Tuning a minibinder against a Burkholderiales cellulose synthase

The chemical problem at this site is how to cover a broad, greasy surface that offers few polar groups to fix a partner's orientation. The target is a cellulose synthase from Burkholderiales, possibly a single domain of it, and its mostly helical site is lined with leucine, methionine and aromatic side chains.

Target sequence: MLRALADEFDTQLGVPELRALMSRIGARFARAKPLGPCATLDDVELALNRVWAALDWGWAEIADLSEHLSVRHFCAPLEGAFGANGAVWASAFLEGVYQRWFADLGAGDQLALRQVEPPPAIDVGGVAKTYYEFQLAR

Starting binder, 88 residues: SVYGIMATLLIMIEFFAQIGDIDDFKEYVDSLVKNGKISSEYAKELHELADLEVKAQKMPPKEKKKGLEEVRKAMKEFLKKVKEEENS

Here is the predicted structure of the unmutated complex.
Amino acid sequence: MLRALADEFDTQLGVPELRALMSRIGARFARAKPLGPCATLDDVELALNRVWAALDWGWAEIADLSEHLSVRHFCAPLEGAFGANGAVWASAFLEGVYQRWFADLGAGDQLALRQVEPPPAIDVGGVAKTYYEFQLAR
Amino acid sequence: SVYGIMATLLIMIEFFAQIGDIDDFKEYVDSLVKNGKISSEYAKELHELADLEVKAQKMPPKEKKKGLEEVRKAMKEFLKKVKEEENS
Repeated sequence: MLRALADEFDTQLGVPELRALMSRIGARFARAKPLGPCATLDDVELALNRVWAALDWGWAEIADLSEHLSVRHFCAPLEGAFGANGAVWASAFLEGVYQRWFADLGAGDQLALRQVEPPPAIDVGGVAKTYYEFQLAR
Repeated sequence: SVYGIMATLLIMIEFFAQIGDIDDFKEYVDSLVKNGKISSEYAKELHELADLEVKAQKMPPKEKKKGLEEVRKAMKEFLKKVKEEENS
């Protein structure tokens, strides 16, 4: 019901301001749900996916690439909740969560995490999947 | 439009309640009143709907579906009121 109404909202509240709000909220969420000590990227991936599994917010996959760290978050219910237009600003929540978690794990302010536009939908197991992607680069 | 703003804020109620941070939603709504973006009367109704959503989400599983349906009904009635006032 509310999802059908979301198509009318984004022009009135300002996308940059909504993204800033959502990012701040994401950081507060991350502080309330610390990952604990992690020795490896596999430890980090397991820890953050325990948080997402508890909320039924999909899962994330971390890739260590030569020039950056990539986080792909699958099946977050953002488009269903906010519509396609609302997901544009609502995804900043995840950006804020991951920025705070990686900062607390020792990445600090020197490595900024940013959302990037993902490649076209990836077919996983015969089903096209959408995801949100974030990169931690030097 | 005022209707579009209220629809967005109602969806945010569901989200902020789900992540356990309804107080940040209320603070945001109060800032919109301070900045002249929405009326204090609509903000009061948004606060009440936020409280109803949190209450419904905390209900035992046997009661939660019905509780959430009641909140959705209240939200729909609020949007209907907003639309009627915007068109008058």

All structures and binding outcomes here are computed predictions, with no experiment behind them.

In the starting model, binder helix 1 supplies most of the nonpolar packing. Helix 2 adds more, and binder D21 and D24 form salt bridges with target R28. Each mutant is compared with the parent sequence, meaning the best design up to that point.

1. Computed for K76->E: weaker binding to the target. Binder K76, in helix 4, rests against target M1, and with glutamate there the complex cannot be modelled reliably. Lysine's long hydrocarbon stem may suit methionine better than a shorter, acidic side chain does, although the charge reversal could also matter. K76 stays.

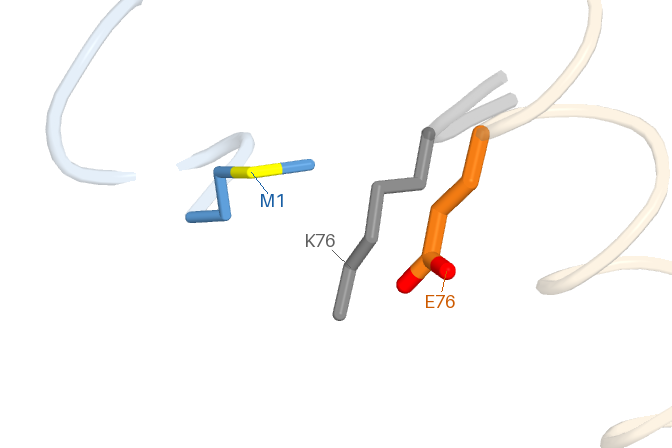
K76->E beside target M1, with the old side chain in gray, the new one in orange and the target residue in blue. Dashes in these pictures mark polar contacts in a single prediction; the text follows the consensus of the predictions, so the two can differ.

2. T8->I vs. the parent sequence, in predicted binding: advantage to the parent. Binder T8, in helix 1, sits against target F9, L13 and W89. Those neighbours look inviting for isoleucine, yet the mutant has no dependable placement. Perhaps the space is too tight for the larger side chain, or the threonine hydroxyl is useful. T8 is kept.

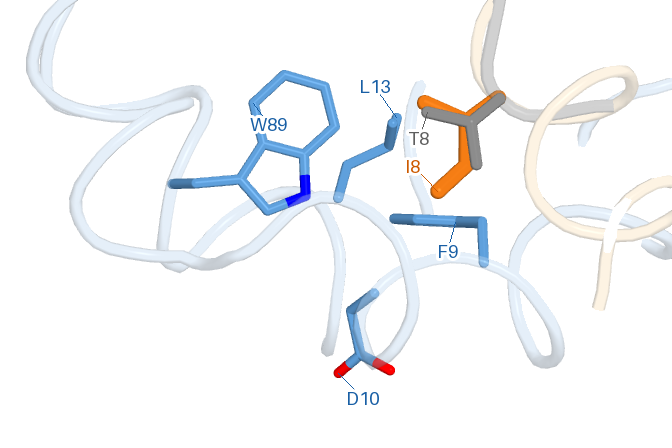
T8->I laid onto the parent's pose, with target F9, D10, L13 and W89.

3. The predicted affinity conferred by Y3->K trails that of the parent sequence. Binder Y3, early in helix 1, only grazes target L5 and E8. Lysine could in principle pair with that glutamate, but the mutant's binding mode is uncertain. Such light contacts do not explain the loss, and tyrosine remains.

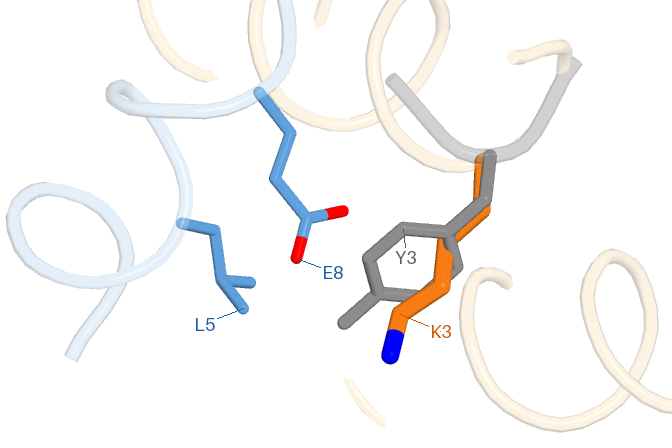
Y3->K overlaid on the parent's pose, near target L5 and E8.

4. All told, the I5->Y mutant is expected to bind the target about as well as the parent sequence. Binder I5, in helix 1, lies against target Q12 and L13, whereas tyrosine finds no lasting partner. The binder shifts: its M12 reaches target I25 and its I19 reaches target W57, while its S1 loses a backbone hydrogen bond to target Q12. Gains and losses seem to cancel, and the substitution is not carried forward.

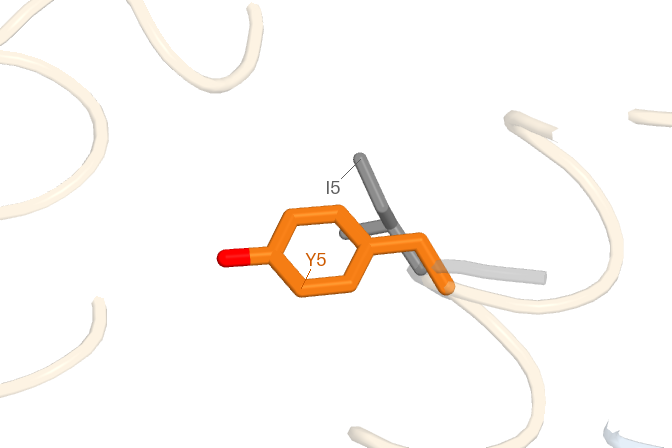
I5->Y with the old binder laid onto the new pose and no target residue close enough to draw.

5. Computed for S1->L: weaker binding. Binder S1, in the loop at the N-terminus, hydrogen-bonds to target Q12 through its backbone, and the leucine mutant settles into no clear pose. That bond is an unlikely explanation by itself, since the previous mutant loses it at no net cost. Serine often caps the start of a helix, a job leucine does poorly, so the effect may be structural. S1 stays.

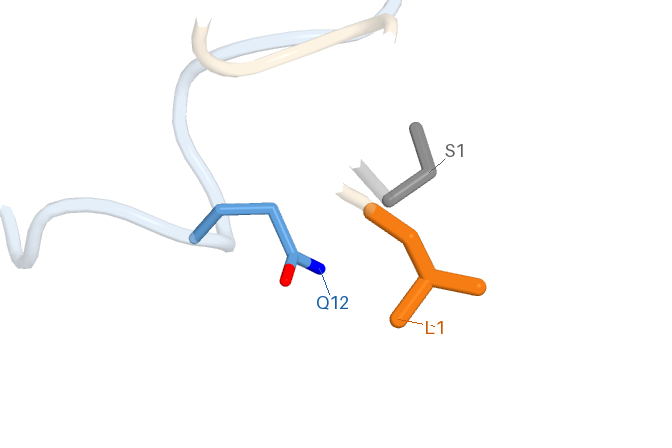
S1->L superimposed on the parent's pose, next to target Q12.

6. Y28->V against the parent sequence: the parent has the advantage in modelled binding. Binder Y28, in helix 2, leans on target L21, and with valine the docking becomes unreliable. Valine is much shorter and less comfortable in a helix, so it plausibly leaves that leucine uncovered. The parent is unchanged.

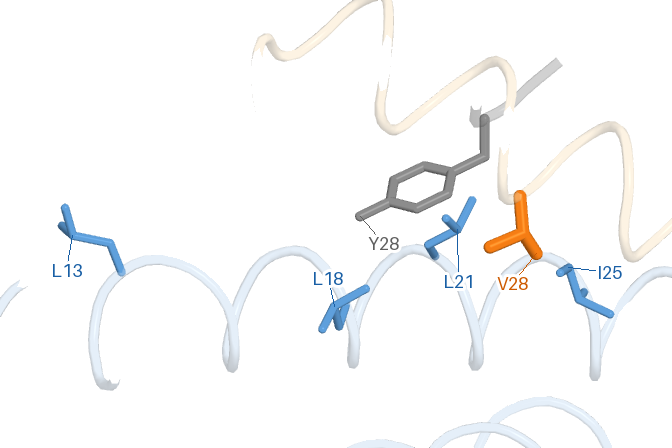
Y28->V with target L13, L18, L21 and I25.

7. The affinity expected from F15->R falls below that of the parent sequence. Binder F15, in helix 1, nestles among target M22, W57, F82 and F93. No trustworthy complex emerges with arginine, probably because its charge would have to shed water in a nonpolar pocket with nothing to pair with. Arginine is dropped.

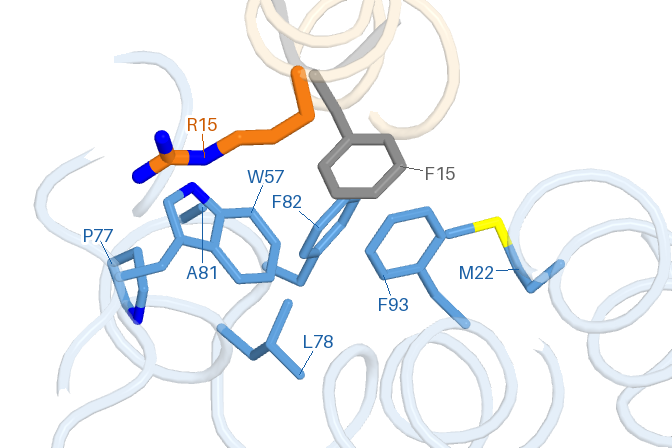
F15->R laid onto the parent's pose, among target residues including M22, W57, F82 and F93.

8. Overall, the Y28->F mutant is predicted to bind more weakly. Phenylalanine retains the ring that binder Y28 sets against target L21, yet the model can no longer place the binder with confidence. This points to a role for the hydroxyl, although no hydrogen bond from it to the target is evident. Y28 is retained.

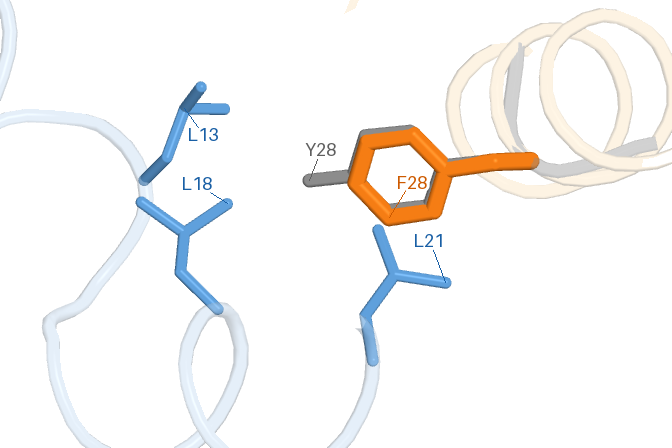
Y28->F overlaid on the parent's pose, with target L13, L18 and L21.

9. Computed for I11->P: much tighter binding to the target. Proline at this helix 1 position touches target L2 and F82, just as isoleucine does. The gains come elsewhere, as binder Y3 meets target F9, binder A7 meets target L5 and binder M12 meets target F82. Proline usually disrupts helices because it lacks a backbone NH, but here a local bend or its compact ring may let the helix seat more closely. This mutant becomes the parent sequence.

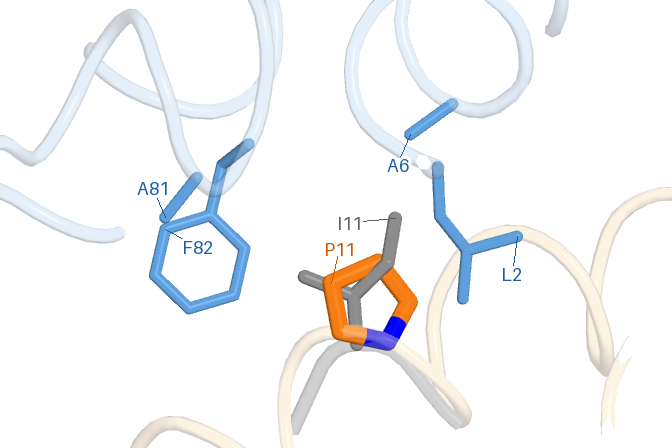
I11->P with target L2, A6, A81 and F82.

10. I19->F vs. the parent sequence, in predicted binding: advantage to the parent. Binder I19, late in helix 1, now contacts target I25, F29 and F93. Phenylalanine keeps the aromatic partners and trades target I25 for W57. Binder M12 and F15 pick up target L18 and L78 respectively, but binder Y3, A7 and D24 lose their packing on target F9, L5 and I25. The larger ring may lever the other end of the helix away. I19 stays.

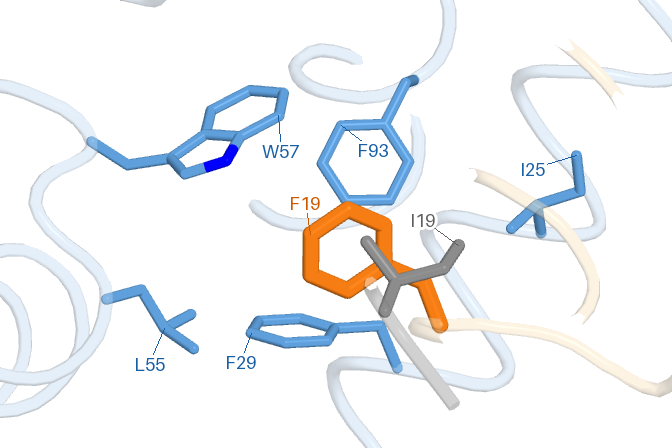
I19->F with target I25, F29, L55, W57 and F93.

11. The modelled affinity conferred by D21->W trails far behind that of the parent sequence. In this parent, binder D21, in the loop after helix 1, only brushes target I25 and R28. Tryptophan does lie against R28, but binder A7, L10 and M12 lose contact with target L5, L2 and F82 respectively. Making room for the bulky indole seems to unseat helix 1, and the substitution is discarded.

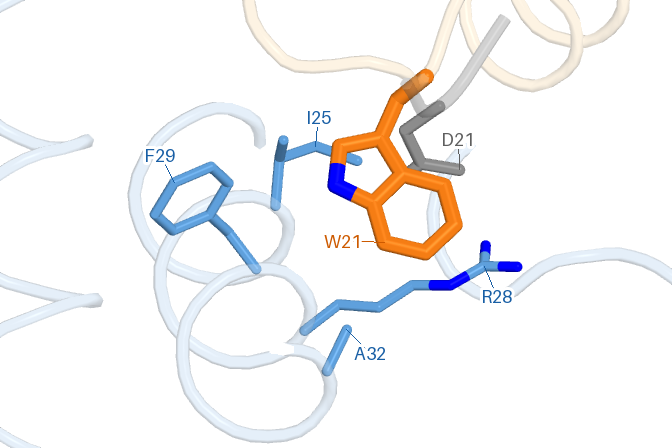
D21->W with target I25, R28, F29 and A32.

12. All told, the F15->V mutant is predicted to bind the target more strongly. Binder F15 spans target M22, I25, W57, F82 and F93, while valine reaches only W57 and F82. In exchange, binder Q18 gains a hydrogen bond to target W57 and binder I19 packs against the same tryptophan, though binder F16 lets go of target L21. A smaller side chain that is still nonpolar may allow its neighbours to close in. V15 joins P11 in the parent sequence.

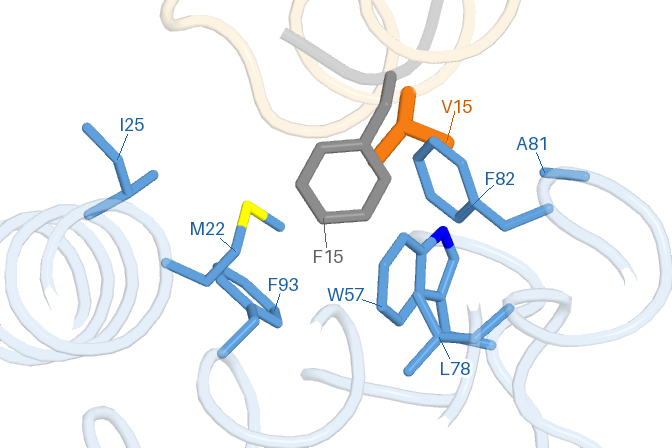
F15->V among target residues including M22, I25, W57, F82 and F93.

13. Computed for E14->L: much weaker binding. Binder E14, in helix 1, has no consistent target partner. Leucine reaches target L2, while binder Y3 gains target E8 and binder F16 regains target L21, so the contacts do not account for the result. One possibility is that a charged residue beside the nonpolar face helps set the helix's orientation. E14 is kept.

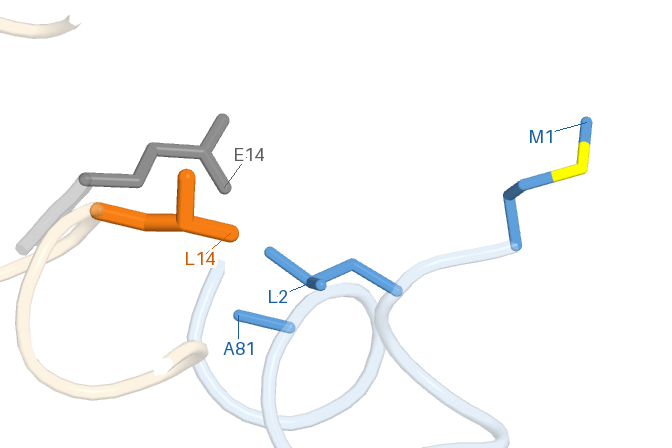
E14->L with target M1, L2 and A81.

14. A7->I against the parent sequence: roughly a tie in predicted binding. Binder A7, in helix 1, now just skims target L5, whereas isoleucine fits against target L5, A6 and F9. There appears to be room for a larger nonpolar group here, but filling it brings no clear benefit. Alanine remains.

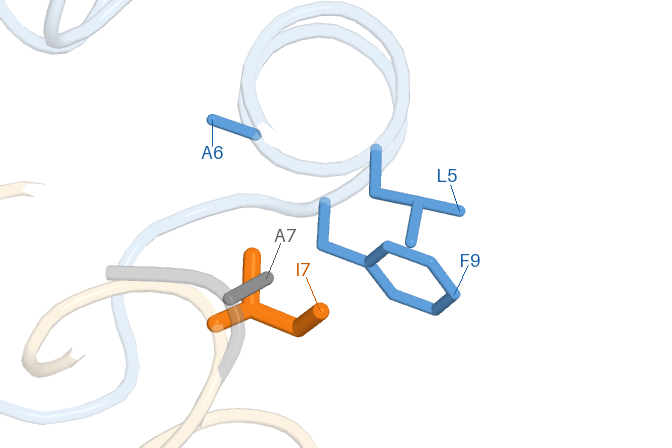
A7->I with target L5, A6 and F9.

15. The affinity predicted for Y28->F, now in the P11/V15 background, falls far short of the parent sequence's. Binder Y28 still rests on target L21, and removing its hydroxyl again leaves the complex poorly defined. Seeing this in two backgrounds strengthens the inference that the whole tyrosine matters, even though its contacts do not show why. Y28 stays.

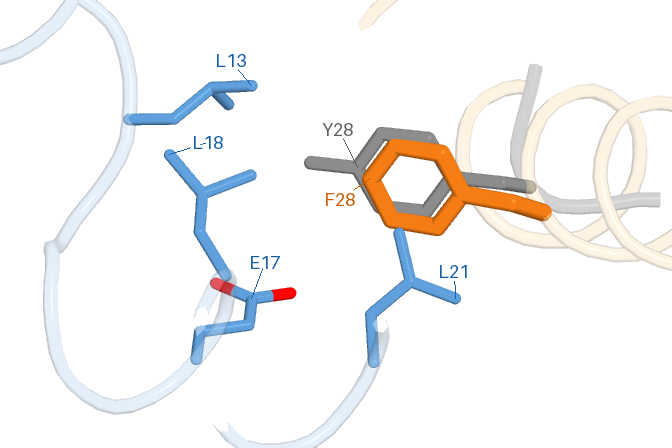
Y28->F with target L13, E17, L18 and L21.

16. Overall, the T8->I mutant of this same parent is expected to bind far more weakly. Binder T8 is tucked against target L13 and W89, and isoleucine once more yields no convincing arrangement. Both side chains are beta-branched, so the added bulk or the missing hydroxyl is the likely cause, and this substitution cannot separate the two. T8 is retained.

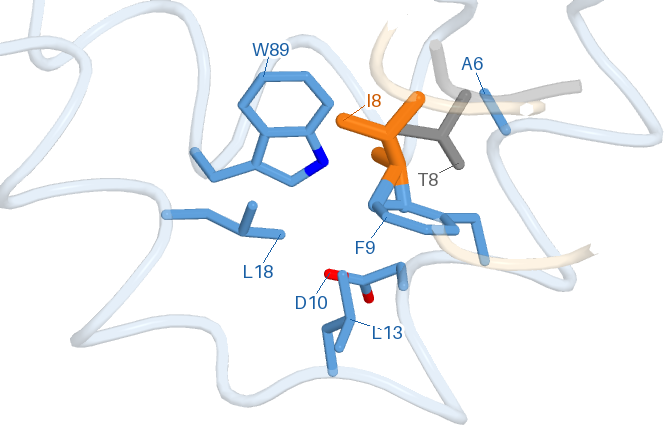
T8->I with target A6, F9, D10, L13, L18 and W89.

17. Computed for D21->L: tighter binding to the target. Where the binder's loop aspartate makes only glancing contact with target I25 and R28, leucine lies against target R28 and F29. Binder M12 also gains target L21, and binder D24 still supplies a salt bridge to target R28. Given the tryptophan result, leucine seems large enough to cover this patch without displacing helix 1. The substitution is carried forward.

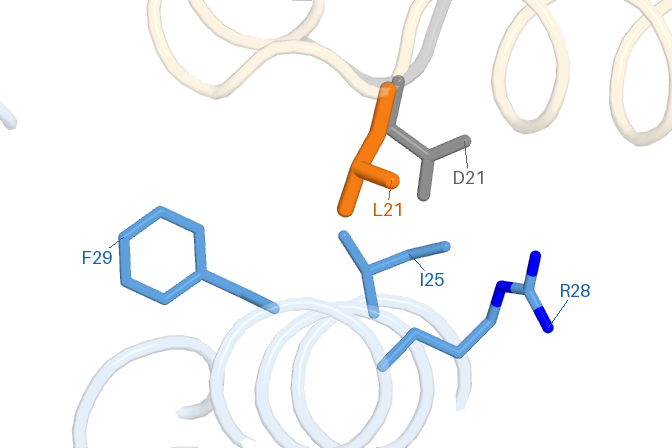
D21->L with target I25, R28 and F29.

The best design in the series is I11->P/F15->V/D21->L, which is predicted to bind far better than the start and has a confidently modelled interface.

Final sequence: SVYGIMATLLPMIEVFAQIGLIDDFKEYVDSLVKNGKISSEYAKELHELADLEVKAQKMPPKEKKKGLEEVRKAMKEFLKKVKEEENS

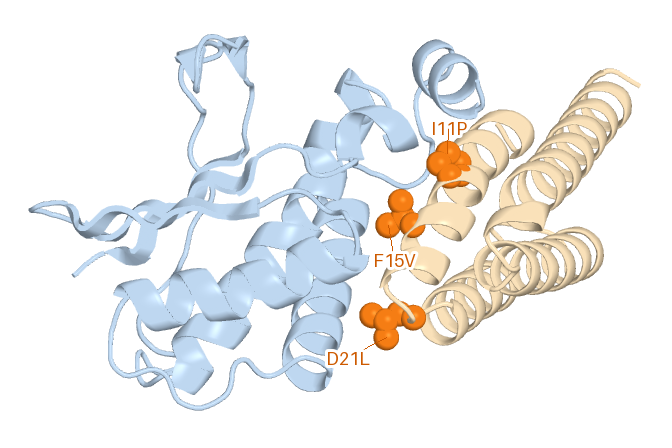
The whole final complex, with the target in pale blue, the binder in pale orange and the side chains changed by I11->P/F15->V/D21->L as orange spheres.

For this target, the predictions favor a largely nonpolar helix 1 with compact side chains at its centre. That means binder T8 against target L13 and W89, binder P11 against target F82, and binder V15 against target W57 and F82. Around them, binder M12 and F16 extend the packing, binder I19 fits the aromatic cluster of target F29, W57 and F93, and binder Q18 hydrogen-bonds to target W57. Beyond that helix, the favored design has leucine at binder position 21 over target R28 and F29, an acid at binder position 24 paired with target R28, and tyrosine at binder position 28 on target L21.

On the binder, the predictions argue against arginine at 15, large aromatics at 19 or 21, isoleucine at 8, leucine at 14, and valine or phenylalanine at 28. They also favor keeping S1, Y3 and K76 over the replacements tried, while positions 5 and 7 show some tolerance. Extra hydrophobic bulk is no reliable route to better predicted binding here, so judge each side chain by how well it lets the rest of the binder sit.